Mutating a nanobody against a hemerythrin-like protein

The target is a hemerythrin-like domain-containing protein from Neisseriaceae.

Target sequence: MSFIQWTLDLATGFDDIDEQHQQLINCINKFYDADQTKDRDLIAKALQELIDCTTDHFHKEEQMLEEAGYHLLEQHKKVHLNFLSRMATYQNRFENGDDIGEELLNLLEGWLFRHIRINDHGYVEPVKKAGIR

Starting nanobody, numbered sequentially rather than by an antibody scheme: QVQLQESGGGLVQPGGSLRLSCAASGFTLRKYVMSWVRQAPGEGREWVSYILPFSGRTYYARSVKGRFTIARDNVKNTLYLLMDSLKSDDTAVYYCARHDPDGEDDDDFAHWGQGTQVTVSS

Co-folded model of the target and the binder:
Amino acid sequence: MSFIQWTLDLATGFDDIDEQHQQLINCINKFYDADQTKDRDLIAKALQELIDCTTDHFHKEEQMLEEAGYHLLEQHKKVHLNFLSRMATYQNRFENGDDIGEELLNLLEGWLFRHIRINDHGYVEPVKKAGIR
Amino acid sequence: QVQLQESGGGLVQPGGSLRLSCAASGFTLRKYVMSWVRQAPGEGREWVSYILPFSGRTYYARSVKGRFTIARDNVKNTLYLLMDSLKSDDTAVYYCARHDPDGEDDDDFAHWGQGTQVTVSS
Repeated sequence: MSFIQWTLDLATGFDDIDEQHQQLINCINKFYDADQTKDRDLIAKALQELIDCTTDHFHKEEQMLEEAGYHLLEQHKKVHLNFLSRMATYQNRFENGDDIGEELLNLLEGWLFRHIRINDHGYVEPVKKAGIR
Repeated sequence: QVQLQESGGGLVQPGGSLRLSCAASGFTLRKYVMSWVRQAPGEGREWVSYILPFSGRTYYARSVKGRFTIARDNVKNTLYLLMDSLKSDDTAVYYCARHDPDGEDDDDFAHWGQGTQVTVSS
């Protein structure tokens, strides 16, 4: 049973981006599974993989937006960097011995859906207008 | 007290190189997303590069990719920007910034250096 399930209302219509969002959901579910084990080595590995997966997605998305000339590109990058900083805070607490799984999973669920539905869907029409699929 | 002190800017010819430094105090660099941001005269701030906490993975704006390198020295607690193949378009004030999380989507960086001027002129 997955912690987060992909739903069609999350789709932007860009195949590569939607696949990356599905992969991000998979990374979050792997972190959930690792957190359930209470094995700190497994949790640490899953957390780093999640951060890497998230950052790689953000970078690829930002490249697409830059190619499209998206007028809110810099604001979109700020949203991404803010989220990475929030994840860094949880990684710091984890390294200090804290149990961060419940808090981080709640953040990921709330932020992910809000970000996709609002920020990413906001670029769909401008990017299509620029001829990018 | 969190402090960021940039240095290493200057006047350089096109095709030249510079190394910018950002000495950090009051916090541990490797625990934060750290970035270089630049601002050309009369323009808004432009993100240049960032480096992730712990892993140290690096990311670059398309305009500088392949020419600039961000690096972190965890012993000296210093962030670097190695700039090669400089162009007149790279003329700007360069800021070192620590990204702090907040609950808002319209953020400024929470902690900035004073900036260091880079001027590329023929």

Every structure and binding outcome here is a computed prediction, not a measurement.

1. Problem: The binder's Y59, in CDR2, rests against target T55 and H59 and hydrogen-bonds to D56. What's the verdict on Y59Q? Solution: Unfavourable, with weaker predicted binding. The design has no reliable pose to inspect, though losing the tyrosine's packing and hydrogen bond is a plausible cause.

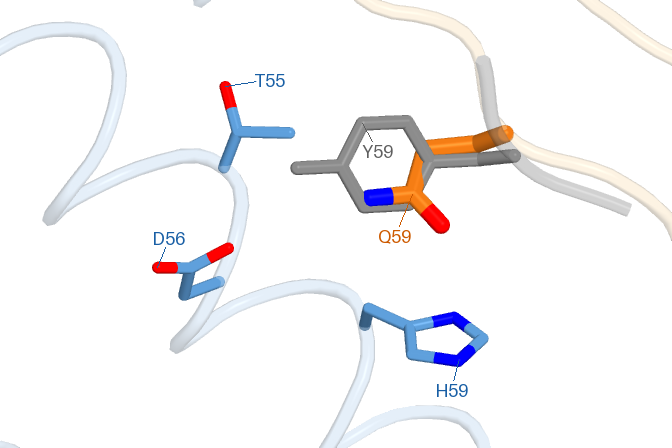
Y59Q near target T55, D56 and H59, with the old side chain gray, the new one orange and target residues blue. Only one of the repeated predictions is pictured each time, with dashes for its possible hydrogen bonds; the text goes by what most predictions agree on, which may be fewer bonds.

2. Problem: The binder's Y50, also in CDR2, lies against target T55, L81 and L84. Is Y50V good or bad for binding? Solution: Bad, with a large predicted loss. The nanobody cannot be placed with confidence. Valine is probably too short to cover the leucines as the ring does.

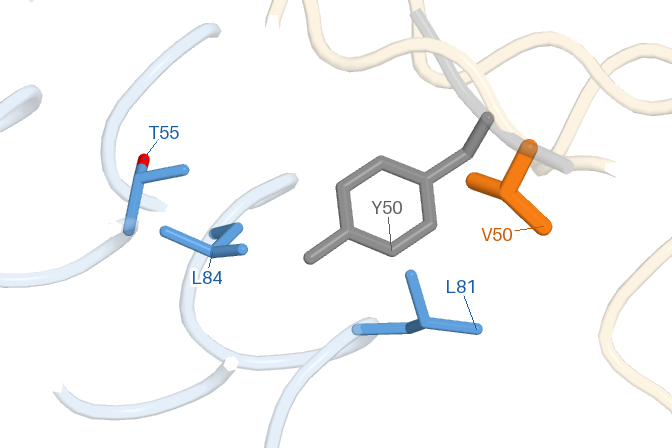
Y50V with target T55, L81 and L84.

3. Problem: In the binder's CDR1, V33 touches target L84. Does V33I weaken the interaction? Solution: No, the modelled interaction tightens, and this design becomes the current lead. Isoleucine reaches target L81 as well as L84, while binder Y50 gives up those leucines and binder W47 leaves target K77. The extra carbon may fill this hydrophobic patch better in this setting.

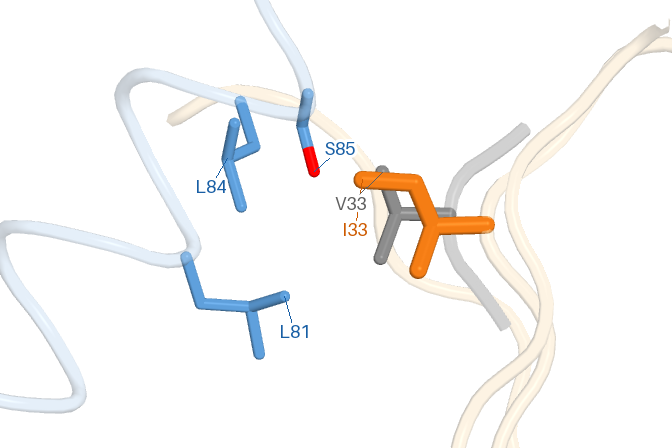
V33I with target L81, L84 and S85.

4. Problem: The binder's H99, in CDR3, leans on target L81. Which way does H99N move binding? Solution: Neither way in the prediction, so H99 stays. Asparagine keeps the L81 contact and hydrogen-bonds to target S85, but binder D102 loses a backbone hydrogen bond to target N82. Gain and loss may cancel.

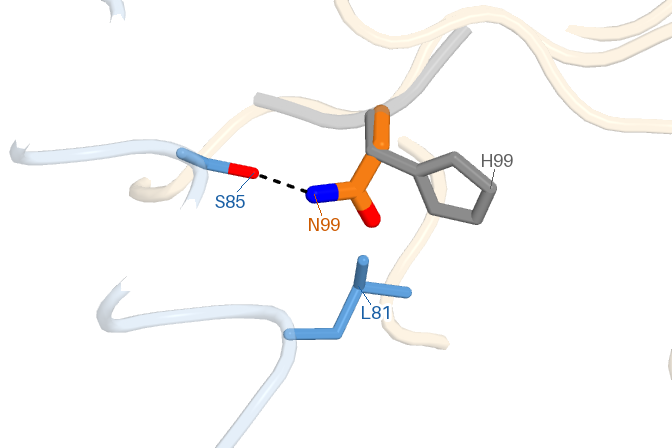
H99N with target L81 and S85.

5. Problem: In the current lead, Y59 contacts target T55, D56 and H59, with a hydrogen bond to D56. What's the verdict on Y59L? Solution: Unfavourable: predicted binding weakens. Leucine still meets T55 and H59, but its side chain cannot hydrogen-bond, which may explain the drop. Binder W47, R57 and D102 also lose contacts.

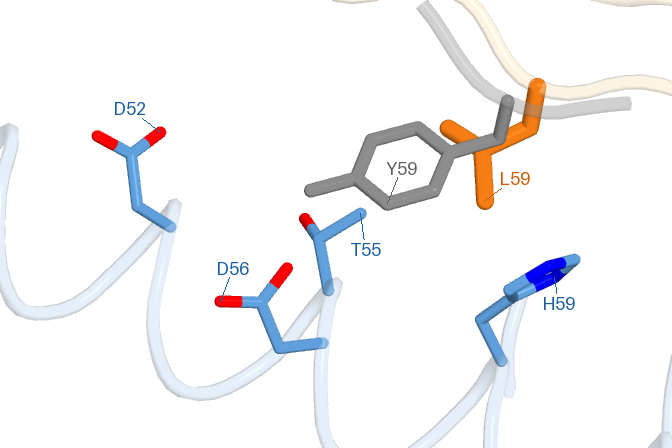
Y59L with target D52, T55, D56 and H59.

6. Problem: The binder's L52, in CDR2, sits against target T55. Good or bad for binding: L52H? Solution: Bad. Predicted binding falls sharply, and no trustworthy pose emerges. A rigid, polar ring may fit poorly where leucine's hydrocarbon meets the helix.

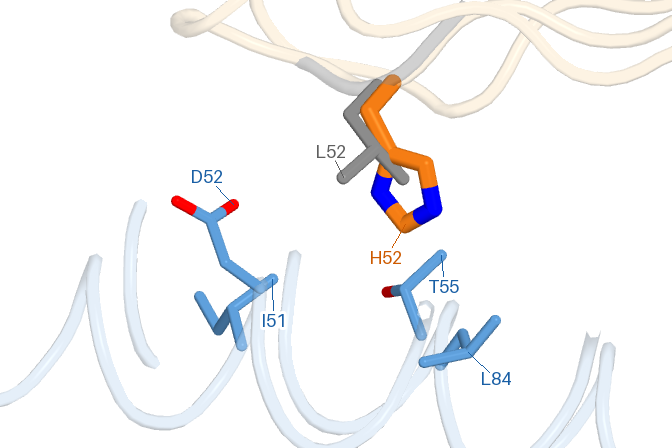
L52H with target I51, D52, T55 and L84.

7. Problem: The binder's F54, in CDR2, lies over target Q91, N92 and E95. Does F54R weaken the interaction? Solution: No, it is predicted to tighten, and F54R joins V33I in the current lead. Arginine packs against Q91, hydrogen-bonds to Q91 and N92, and forms a salt bridge with E95. Packing shifts elsewhere too, but the likely gain is that these polar side chains find a partner offering the hydrogen bonds and charge that phenylalanine lacks.

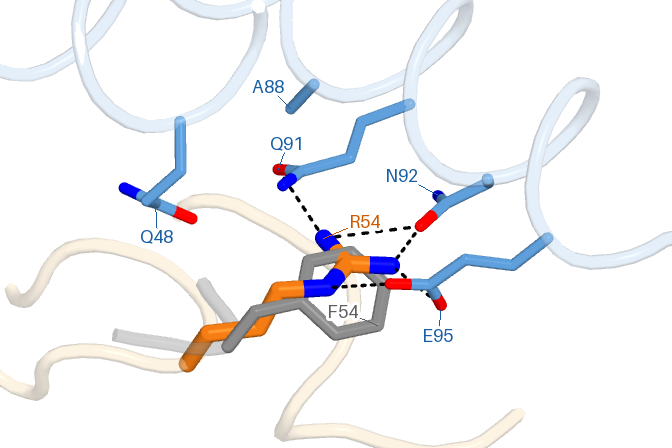
F54R with target Q48, A88, Q91, N92 and E95.

8. Problem: The binder's D106, in CDR3, only grazes target K78 and N82. In which direction does D106N shift binding? Solution: Downward: computed binding deteriorates. Asparagine makes no lasting contact, and binder D107 picks up a salt bridge to target K78. Binder I33 and Y50 slip off target S85 and L81, respectively. These scattered changes offer no clear explanation.

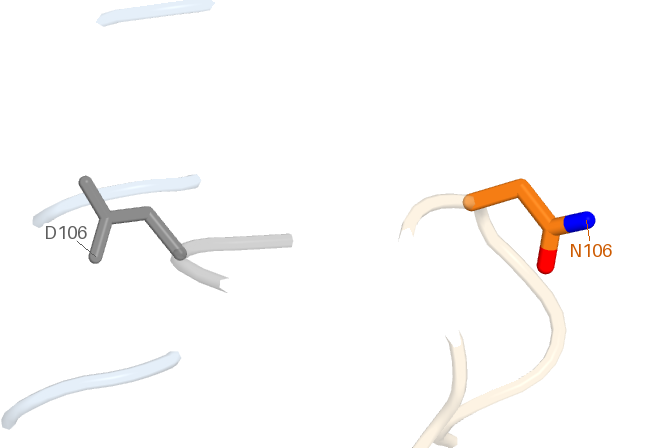
D106N, with the old binder laid onto the new pose and no target residue close enough to draw.

9. Problem: The binder's K31, in CDR1, touches target N92 and makes a backbone hydrogen bond to it. What's the verdict on K31D? Solution: Unfavourable, with weaker binding expected. Aspartate keeps the N92 contacts, but binder R54 loses its hydrogen bond to target Q91. A negative charge near target E95 may unsettle the arginine's site.

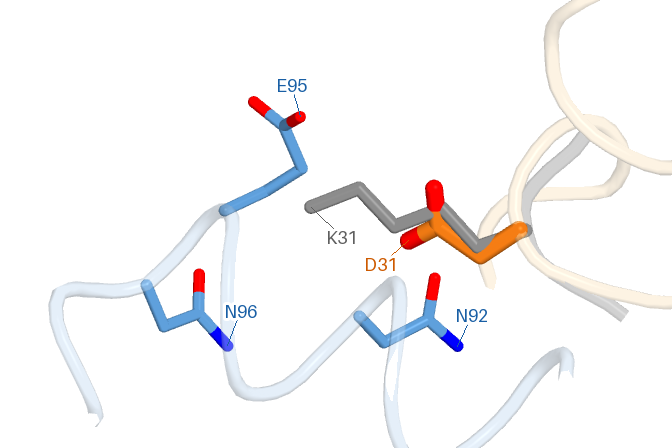
K31D with target N92, E95 and N96.

10. Problem: The binder's G103, in CDR3, has no consistent contact with the target. Is G103D good or bad for binding? Solution: Neither, according to the prediction, so glycine stays. Aspartate forms a salt bridge with target R86, and binder H99 gains contacts with target N82 and S85. The cost of stripping water from these polar groups may offset the new pairings.

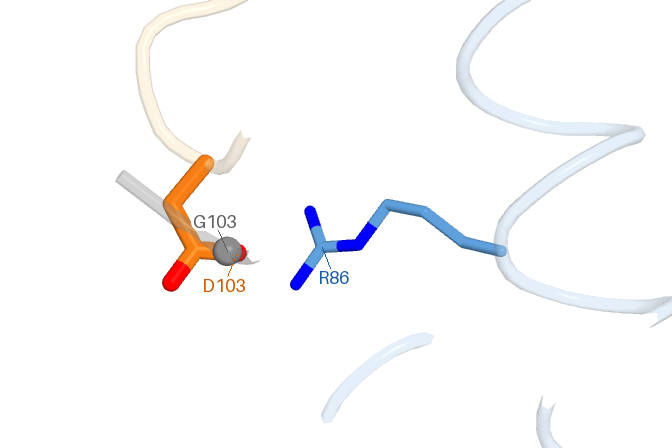
G103D with target R86.

11. Problem: The current lead still has D106 brushing target K78 and N82. Does D106Y weaken the interaction? Solution: No, the modelled interaction is essentially unaffected, and D106 stays. Tyrosine finds no stable partner. It removes the negative charge just as asparagine does, so charge loss alone cannot explain the D106N result.

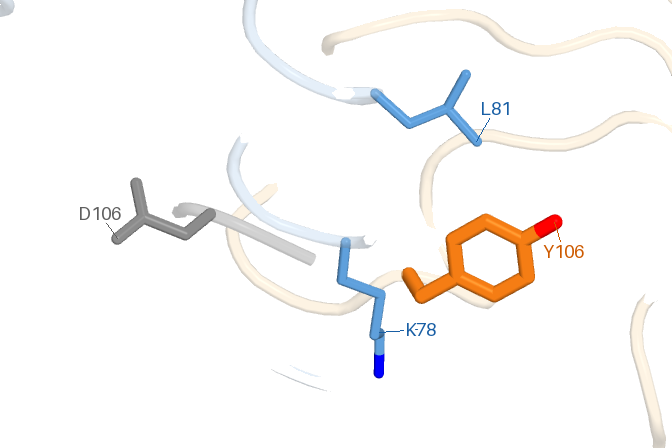
D106Y with target K78 and L81, the old binder laid onto the new pose.

12. Problem: The binder's I33 now contacts target L81, L84 and S85. Which way does the reversal I33V move binding? Solution: There is no real change in the prediction, and I33 is kept. Valine holds L81 and S85 but misses L84. Meanwhile, binder R57 reaches target T55 and binder D102 forms a salt bridge with target R86, which may compensate. Isoleucine's advantage appears to depend on its surroundings.

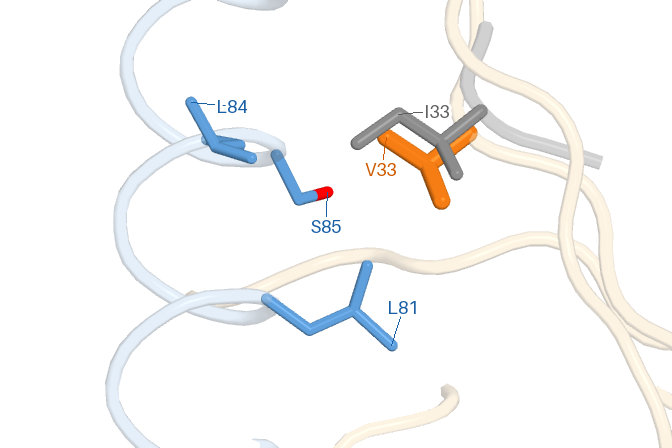
I33V with target L81, L84 and S85.

13. Problem: The binder's K31 meets target N92 through packing and a backbone hydrogen bond. What's the verdict on K31N? Solution: Unfavourable, with far weaker predicted binding. The N92 contacts survive, but binder R54 loses its salt bridge to target E95. Neutral asparagine and acidic aspartate both hurt, which suggests that lysine's length or positive charge supports the neighbouring site. Repulsion alone would not account for both.

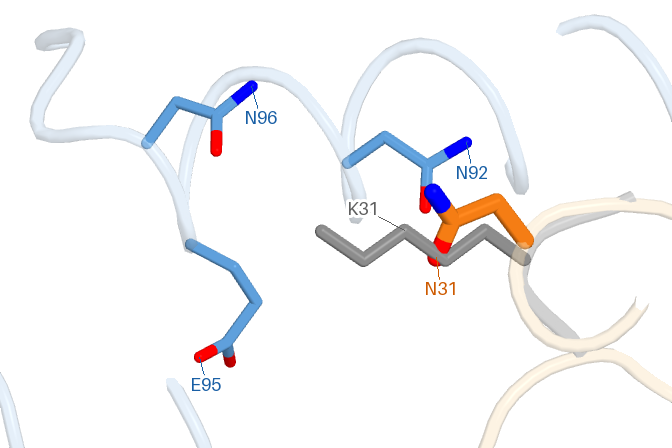
K31N with target N92, E95 and N96.

14. Problem: The binder's R54 hydrogen-bonds to target Q91 and N92 and pairs with E95. Good or bad for binding: R54G? Solution: Bad, as computed binding weakens. Glycine merely skims target Q48. Binder R30 takes over the salt bridge to target E95, but apparently cannot replace everything R54 supplies.

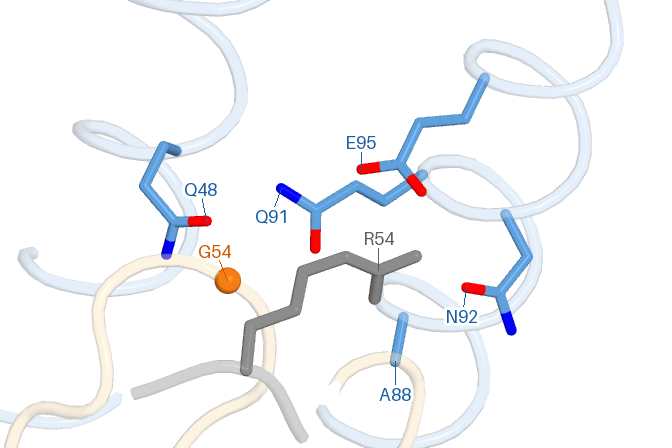
R54G with target Q48, A88, Q91, N92 and E95.

15. Problem: The binder's G103 still has no regular partner on the target. Does G103F weaken the interaction? Solution: No, predicted binding is about the same, and glycine stays. Phenylalanine makes no lasting contact either, while binder Y59 comes off target T55. The ring probably has nothing within reach to bury itself against.

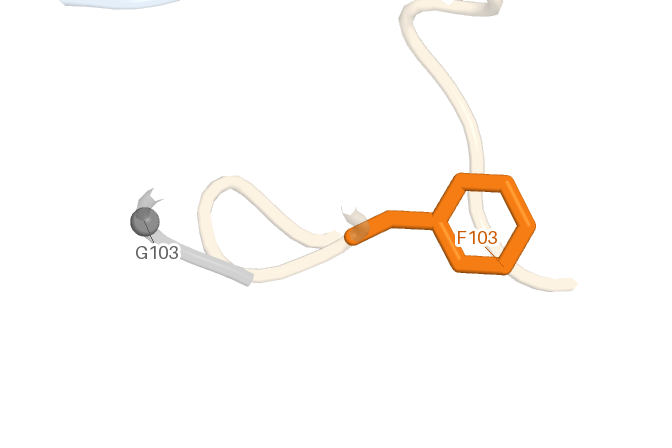
G103F, with the old binder laid onto the new pose and no target residue close enough to draw.

16. Problem: In the current lead, which carries I33 and R54, Y59 rests on target T55 and H59. In which direction does Y59Q shift binding here? Solution: Upward: predicted binding improves, and this design becomes the current lead. Glutamine touches target H59, while binder L52 gains target L84 and binder R57 gains target T55. The same mutation hurts the starting design, where tyrosine hydrogen-bonds to target D56. Here that bond is already absent, so removing the ring may cost less and let its neighbours settle closer.

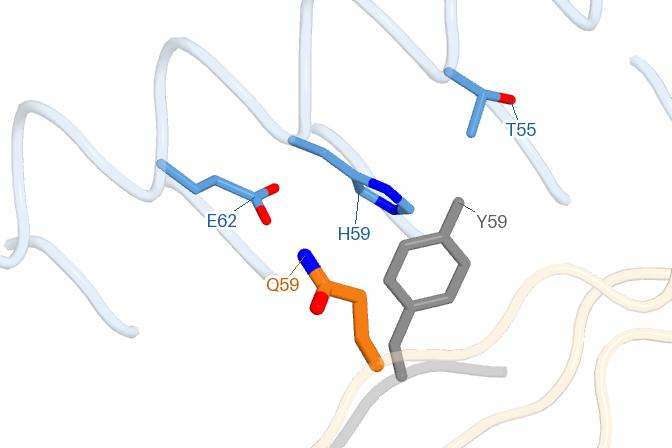
Y59Q with target T55, H59 and E62.

17. Problem: The binder's R54 retains its hydrogen bonds to target Q91 and N92 and its salt bridge with E95. What's the verdict on the reversal R54F? Solution: Unfavourable, with much weaker predicted binding, so R54 stays. There is no dependable pose to examine, but the result fits the idea that this patch needs arginine's polar interactions.

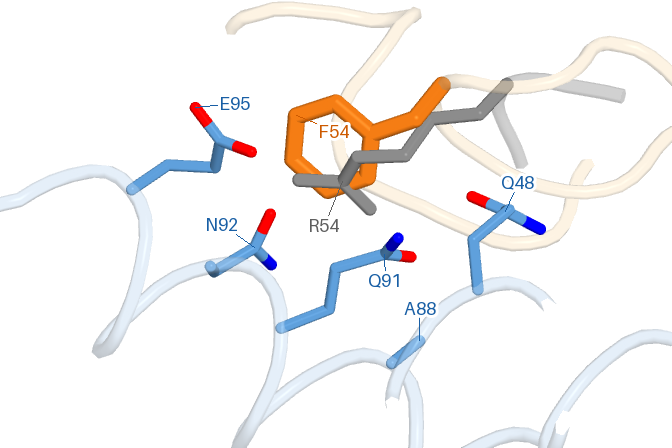
R54F with target Q48, A88, Q91, N92 and E95.

The best overall is design 16, carrying V33I, F54R and Y59Q. It is predicted to bind far better than the starting nanobody, with moderate confidence in the modelled interface.

Final sequence: QVQLQESGGGLVQPGGSLRLSCAASGFTLRKYIMSWVRQAPGEGREWVSYILPRSGRTQYARSVKGRFTIARDNVKNTLYLLMDSLKSDDTAVYYCARHDPDGEDDDDFAHWGQGTQVTVSS

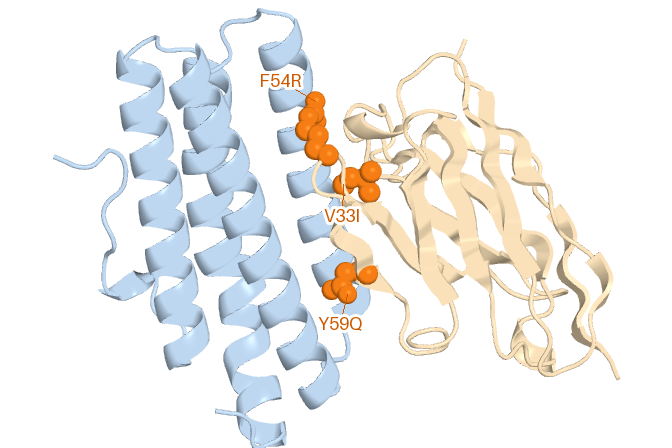
The whole final complex, with the target pale blue, the binder pale orange and the side chains changed by V33I, F54R and Y59Q as orange spheres.

What does this target want from a binder? The predictions favour polar, positively charged partners around target Q91, N92 and E95. Arginine at binder position 54 outperforms phenylalanine and glycine, and lysine at 31 outperforms aspartate and asparagine. Across target T55, L81 and L84, they favour hydrophobic packing from binder Y50, L52 and I33, although valine serves about as well at 33 once R54 is present. Avoid shrinking Y50 to valine or swapping L52 for histidine.

At binder position 59, the predictions favour tyrosine while it hydrogen-bonds to target D56, and glutamine in the later design where that bond is gone. Binder R57 and R62 form salt bridges with target D56 and E66, respectively, and binder P101 rests on target S85 and R86, but none of these is tested by mutation. In CDR3, extra polar contacts at 99 or 103 and aromatic rings at 103 or 106 bring no predicted gain, and asparagine at 106 is best avoided.